The target is a plasmid stabilization system protein from Bacteroidota.

Target sequence: MAQYNILILQTAEIELQEAYEWYEKRKTGLGNRFIAEISGCLNSVADNPYKFAQRYGRVFRFAPLPVFPFVVAYRTMEEKRIIHVVSIFHTSRNPKKFYT

Starting nanobody, numbered sequentially along its chain: EVQLVESGGGLVQPGGSLTLSCAASGSDFSLYSMAWYRQAPGKKRELVAGITFFGRTLYMDSVKGRFTISRDNAKNSVYLQMNSLRAEDTAVYYCTASRSSNLRDTELAYWGQGTLVTVSS

Predicted complex (target, then binder):
Amino acid sequence: MAQYNILILQTAEIELQEAYEWYEKRKTGLGNRFIAEISGCLNSVADNPYKFAQRYGRVFRFAPLPVFPFVVAYRTMEEKRIIHVVSIFHTSRNPKKFYT
Amino acid sequence: EVQLVESGGGLVQPGGSLTLSCAASGSDFSLYSMAWYRQAPGKKRELVAGITFFGRTLYMDSVKGRFTISRDNAKNSVYLQMNSLRAEDTAVYYCTASRSSNLRDTELAYWGQGTLVTVSS
């Protein structure tokens, strides 16, 4: 089956860069492990974007990372088979911006 | 803004090998998909090989088994190992970078200046 295409939106890119730098400051190589988990998560989402539950108003789906306490927020543009990654955020943060 | 600089082009005999390199600057590119395009004189620019930010690769049929794309995110670099070179591989080779996993979508891509590969006796 053809995989969906991923587009990482600028807001999510900034969040990823900030998290990467934070983890690398704690320990050399930890940011690389974080990015590896992100890449694995995005590969899984690209294979089946409906695998993860919708929350907060049915537009966005949320994929948790296995080890790092972060969630990937995305939406699927089904007609073009493109997935927009809209945010990467820490599990302790308030997700109310997705209540639409 | 990403800037891309290709290197490693040159003159090589048929059957020879070259390694092309593309160094990115201006941003961390570990979440960019990277690709090599080529353009021979009088021909359209065509995708040669690509690698997504999550490691999936794509090759045009005529280079499968001869060319290998790889990336080193620690060095912000992508490489194209070209083996068993043929005269028809002669072209200017361009590096691209995009936040899309669609290796054929260049609408939001950054492009390098190109490096010339000449395969000739």

All structures and binding effects here are predictions, not measurements, and may be mistaken.

## Y32S in CDR1

What happens when Y32S trims a CDR1 tyrosine to serine? The variant is a poorer predicted binder than the template, the best design so far, which for now is the starting nanobody. Binder Y32 hydrogen-bonds to E13 on a target helix. Serine is probably too short to replace it, though the variant's position on the target is too uncertain to tell.

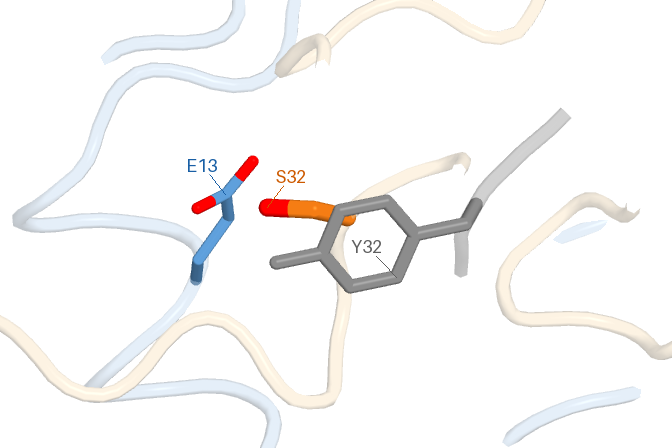
Y32S beside target E13, with the old side chain in gray, the new one in orange and target residues in blue. Each close-up shows one of several predicted models, with close polar atoms joined by dashes; the text goes by what most predictions agree on, which may be fewer bonds.

## S100I in CDR3

Does a larger, hydrophobic side chain help in S100I? Predicted binding is about the same, so the template stays. Binder S100 only grazes target I6 and L7, whereas I100 rests against target E13, L16 and Q17 in a shifted pose. Binder S30 gains a hydrogen bond to target N32, but binder Y32 loses its bond to target E13, and binder F53 trades target I6 for L16. The gains and losses may simply cancel.

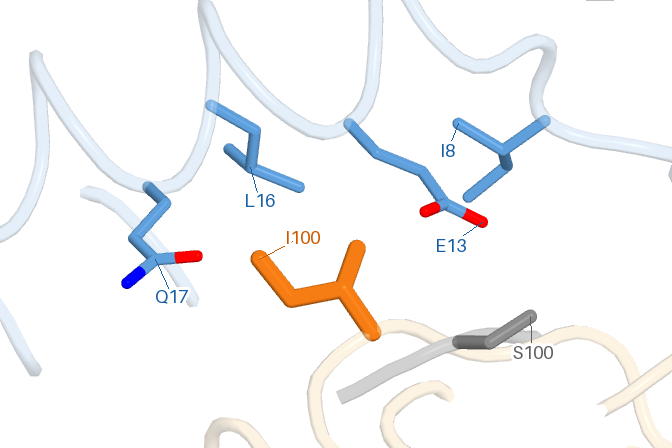
S100I near target I8, E13, L16 and Q17, with the old binder laid onto the new pose.

## R56N in CDR2

How does R56N, which replaces a long, charged side chain with a short amide, fare? It gives a better predicted binder and becomes the template. Binder R56 lies against target Q3 and hydrogen-bonds to it, while N56 hardly reaches it. Elsewhere, binder S27 gains hydrogen bonds to target Q17 and Y20, although some contacts with target I8 and S39 are lost. The local change does not explain the improvement, which may come from how the other loops settle.

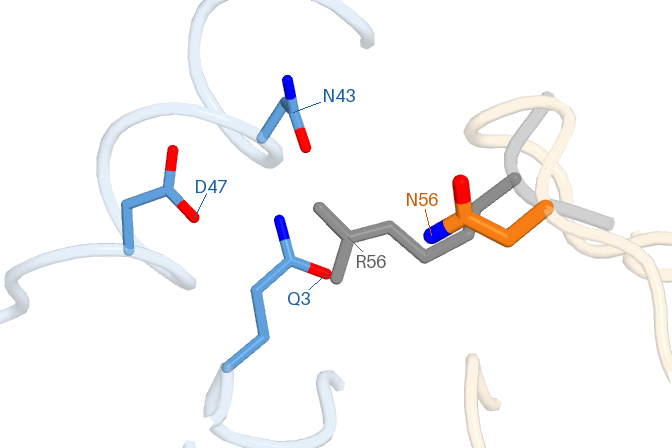
R56N with target Q3, N43 and D47.

## F53L/N102P in CDR2 and CDR3

What about F53L/N102P, which puts a leucine in CDR2 and a proline in CDR3? This is a much poorer predicted binder, with no reliable placement on the target. In the template, binder F53 and N102 touch the target strand at I6 and N5, respectively. Leucine offers less surface than phenylalanine, and proline restricts the backbone, so either could be responsible.

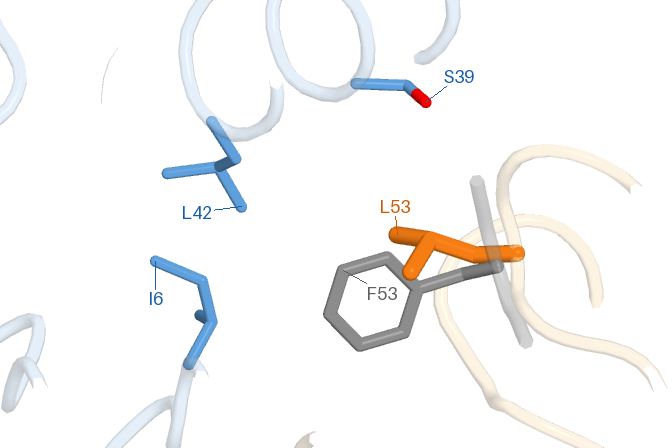
F53L near target I6, S39 and L42, with the variant laid onto the earlier pose.

## F53T in CDR2

Can threonine stand in for the aromatic ring in F53T? The result is a far poorer predicted binder. Binder F53 leans on the hydrophobic I6 of the target, and with threonine there the complex becomes uncertain. A small, partly polar side chain probably cannot cover the same surface.

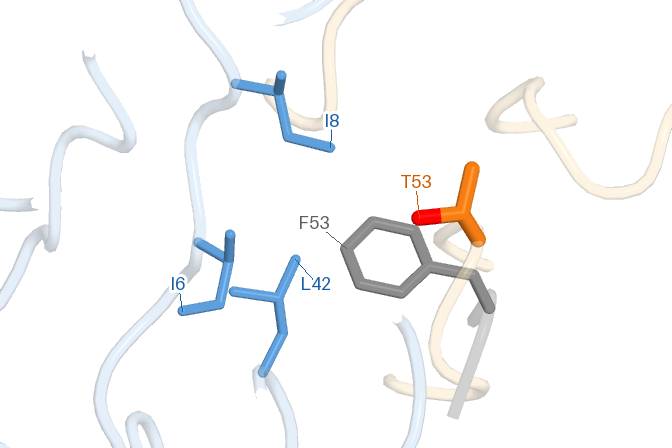
F53T with target I6, I8 and L42.

## S30I in CDR1

What does added hydrophobic bulk do in S30I? It makes a much poorer predicted binder. Binder S30 just brushes I35 on a target helix, and the isoleucine variant has no dependable pose. Its branched side chain might crowd the loop or alter its shape, but the contacts do not reveal the cause.

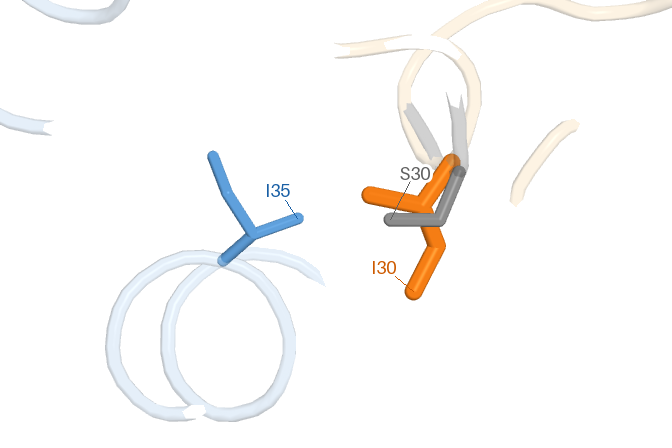
S30I beside target I35.

## S30D/F53T in CDR1 and CDR2

How does S30D/F53T, pairing a CDR1 aspartate with the CDR2 threonine, compare? The variant is a poorer predicted binder than the template. The nanobody adopts a different pose, in which neither new residue keeps a consistent hold on the target, so the old contacts of these positions with target I35 and I6 are gone. The setback is smaller than with F53T alone, for reasons the contacts leave unclear.

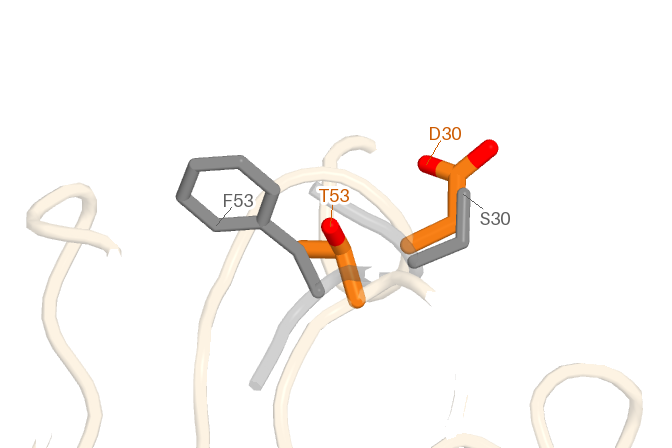
S30D/F53T with the old binder laid onto the new pose and no target residue close enough to draw.

## S101I/N102T in CDR3

What follows when S101I/N102T places two branched residues side by side? A far poorer predicted binder results, and its position on the target is unresolved. In the template, binder S101 pairs backbone to backbone with target I6 and hydrogen-bonds to target N5, which binder N102 also touches. Such pairing needs the chains to lie close together, and either substitution could disturb that fit.

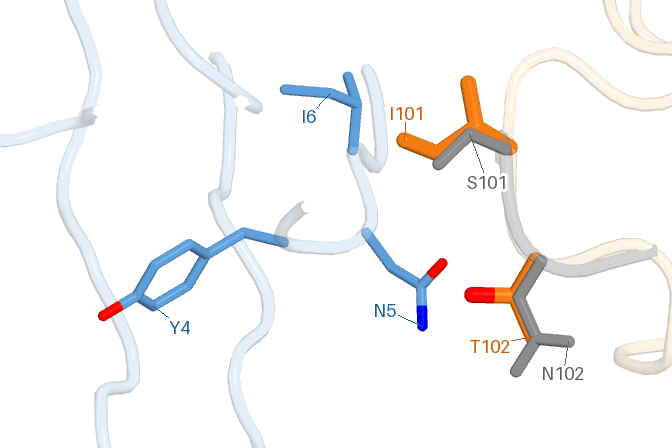
S101I/N102T near target Y4, N5 and I6, with the variant laid onto the earlier pose.

## N102W in CDR3

Is there room for tryptophan in N102W? The substitution yields a much poorer predicted binder. Binder N102 sits against target N5, and no trustworthy arrangement emerges once it is replaced. The large indole ring may be hard to accommodate beside the target strand.

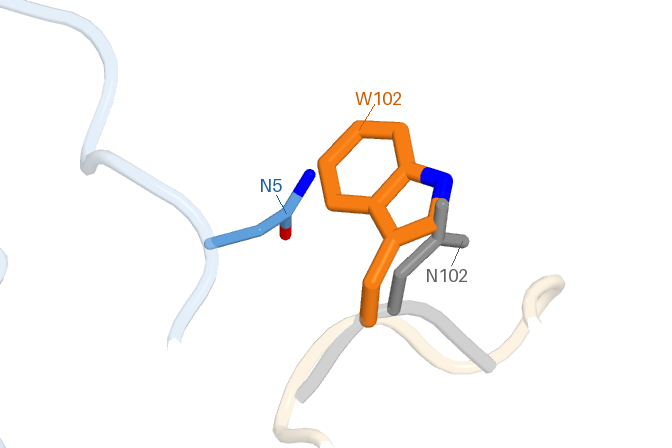
N102W beside target N5, with the variant laid onto the earlier pose.

## D28K/L31F in CDR1

What does D28K/L31F, a charge reversal plus a new aromatic ring, bring? This variant is a much better predicted binder, and both substitutions join R56N in the template. Binder D28 touches target I35, whereas K28 lies against target Q17. Binder F31 keeps the leucine's contacts with target L16 and I35 but drops those with I38 and S39.

CDR2 gains too: binder F53 now meets target I8 and L42, and binder F54 meets target S39. The ring at 31 may seat both loops more snugly on the hydrophobic face of the helices, but its effect cannot be separated from the lysine's.

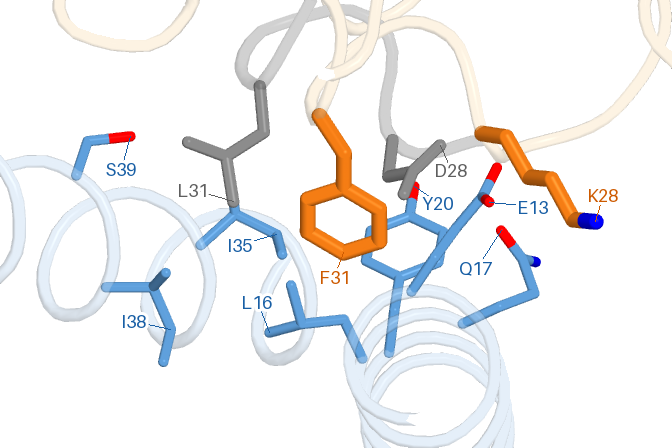
D28K/L31F among target residues including L16, Q17, I35, I38 and S39.

## R99W/S100Y in CDR3

Do aromatic rings suit CDR3 in R99W/S100Y? The pair makes a far poorer predicted binder that cannot be placed with confidence. Binder R99 forms a salt bridge with target E13 and pairs with the backbone of target I8, while binder S100 only skims the strand. Tryptophan cannot supply the positive charge, and either ring might disrupt the backbone pairing.

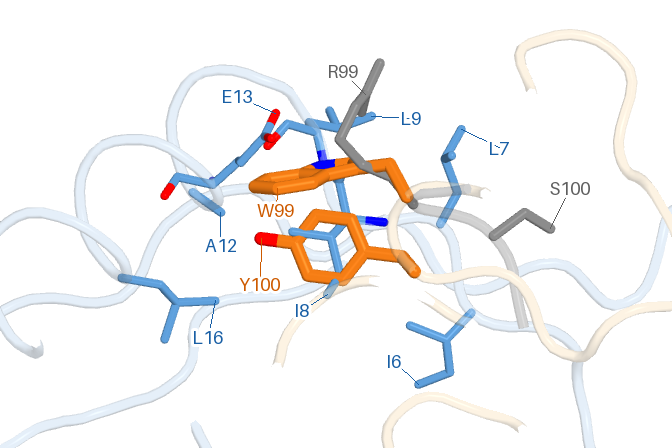
R99W/S100Y near target I6, L7, I8 and E13, with the variant laid onto the earlier pose.

## S30A/Y32D in CDR1

How does CDR1 respond to the alanine and aspartate of S30A/Y32D? The nanobody becomes a poorer predicted binder. Binder position 30 has no lasting contact before or after. At 32, a hydrogen bond to target E13 gives way to a negative charge close to that glutamate. Repulsion is a plausible cause, and a new contact between binder F29 and target Q17 apparently does not compensate.

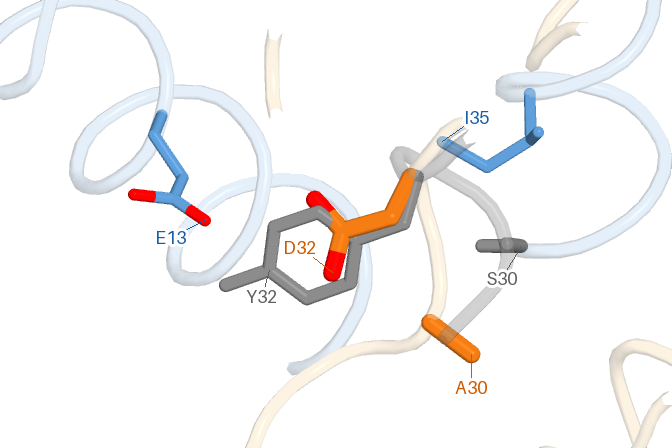
S30A/Y32D with target E13 and I35.

## F53Q in CDR2

Can the longer polar side chain of F53Q serve in place of the ring? This is a much poorer predicted binder. Binder F53 nestles among target I6, I8 and L42, with its backbone hydrogen-bonded to target S39. Glutamine scarcely reaches I8, and binder N56 loses a hydrogen bond to target Q3. Together with F53T, this suggests that the site needs a large hydrophobic group.

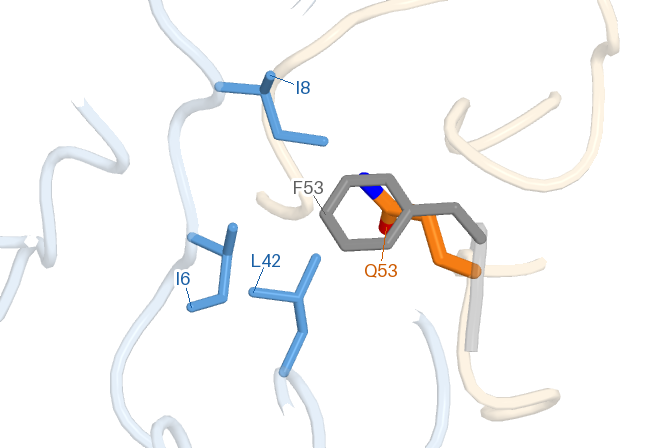
F53Q with target I6, I8 and L42.

## F31L/F54I in CDR1 and CDR2

What if F31L/F54I exchanges two rings for aliphatic side chains? The outcome is a far poorer predicted binder. The restored binder L31 still touches target L16 and I35. Binder I54 keeps target L42 and N43 but loses the phenylalanine's reach to S39 and A46. Thinner packing at either position could be the cause, as could isoleucine's branched shape.

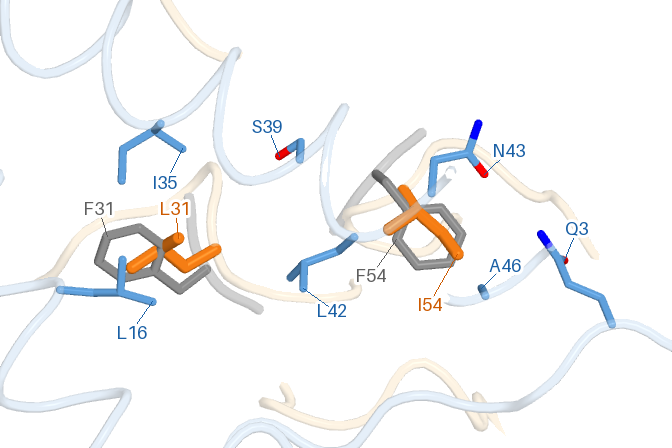
F31L/F54I with target L16, I35, S39, L42, N43 and A46.

## S101W in CDR3

What is the effect of S101W, which swaps a very small side chain for the largest? It produces a much poorer predicted binder with no well-defined pose. Binder S101 lies against target I6 and pairs with its backbone. As may also be true of the earlier isoleucine here, extra bulk probably keeps the two backbones from aligning.

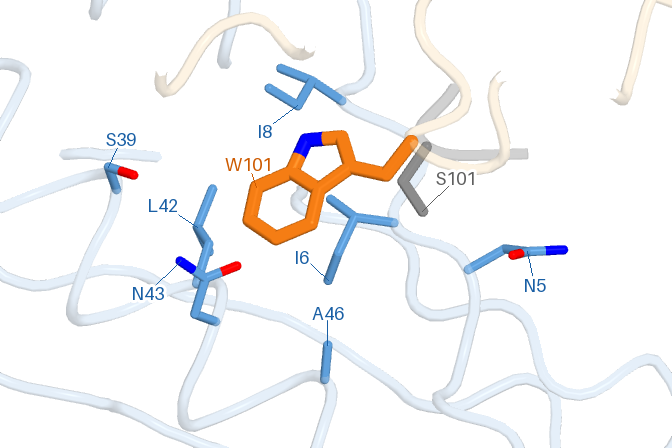
S101W among target residues including N5, I6, I8 and L42.

## S27Y/N102S in CDR1 and CDR3

Where does S27Y/N102S lead, enlarging one side chain and shrinking another? It leads to a far poorer predicted binder. Binder S27 has no stable contact in this template, while Y27 meets target Q17 and binder K28 picks up target Y20. Binder S102 still touches target N5. These contacts do not explain the decline, and neither substitution can be singled out.

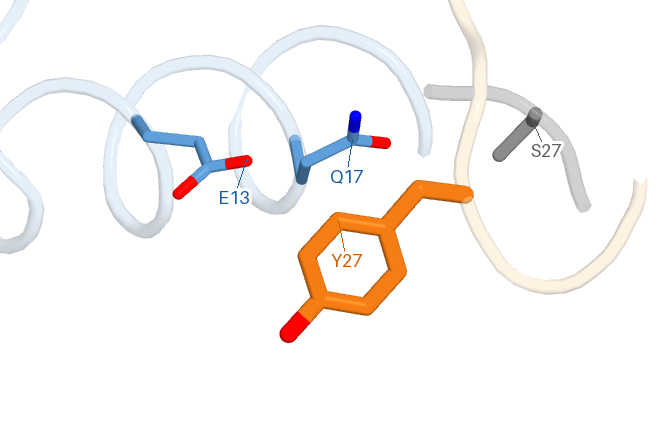
S27Y near target E13 and Q17, with the old binder laid onto the new pose.

## F54M in CDR2

How does a flexible methionine compare with the ring in F54M? The variant is a better predicted binder and becomes the template. Binder M54 keeps the contacts with target L42 and N43, gives up S39 and A46, and adds a hydrogen bond from its own backbone to N43. Isoleucine touches the same residues in F31L/F54I without that bond, so an unbranched side chain may let the loop sit better against the helix.

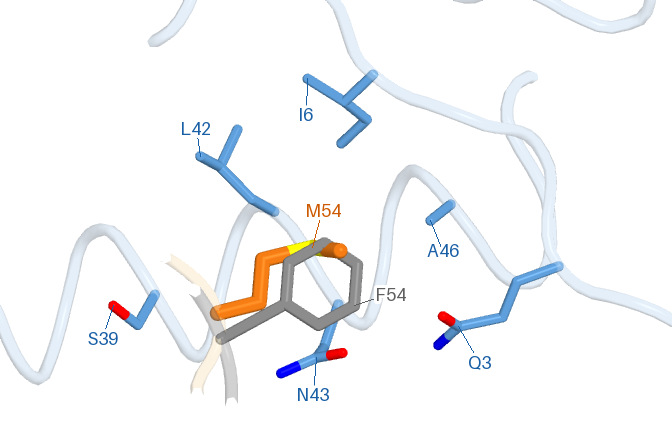
F54M with target S39, L42, N43 and A46.

## The resulting design

The best design carries D28K/L31F/F54M/R56N. It is a much better predicted binder than the starting nanobody, and its interface is modelled with confidence.

Final sequence: EVQLVESGGGLVQPGGSLTLSCAASGSKFSFYSMAWYRQAPGKKRELVAGITFMGNTLYMDSVKGRFTISRDNAKNSVYLQMNSLRAEDTAVYYCTASRSSNLRDTELAYWGQGTLVTVSS

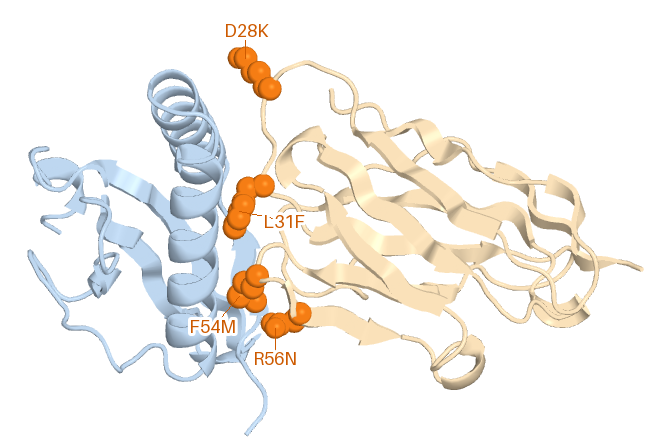
The final complex, with the target in pale blue, the binder in pale orange and the side chains of D28K/L31F/F54M/R56N as orange spheres.

## What this target wants

The predictions favor a hydrophobic center built from CDR1 and CDR2. In the final design, binder F31 covers target I8, L16, I35, I38 and L42, while binder F53 covers target I6, I8 and L42. Beside them, the favored residues are a flexible methionine at binder position 54 and a short amide at 56, which ends up hydrogen-bonded to target Q3 and N43. Binder K28 rests on target Q17, though it is supported only as a pair with F31.

Polar contacts complete the interface. Binder R99 and S101 pair with the target strand at I8 and I6, and target E13 receives a salt bridge from binder R99 and a hydrogen bond from binder Y32.

On the binder, the predictions argue against polar replacements for F53, serine at 32, isoleucine at 30 and tryptophan at 101 or 102. Paired substitutions also suggest avoiding a negative charge at 32 and keeping the arginine at 99.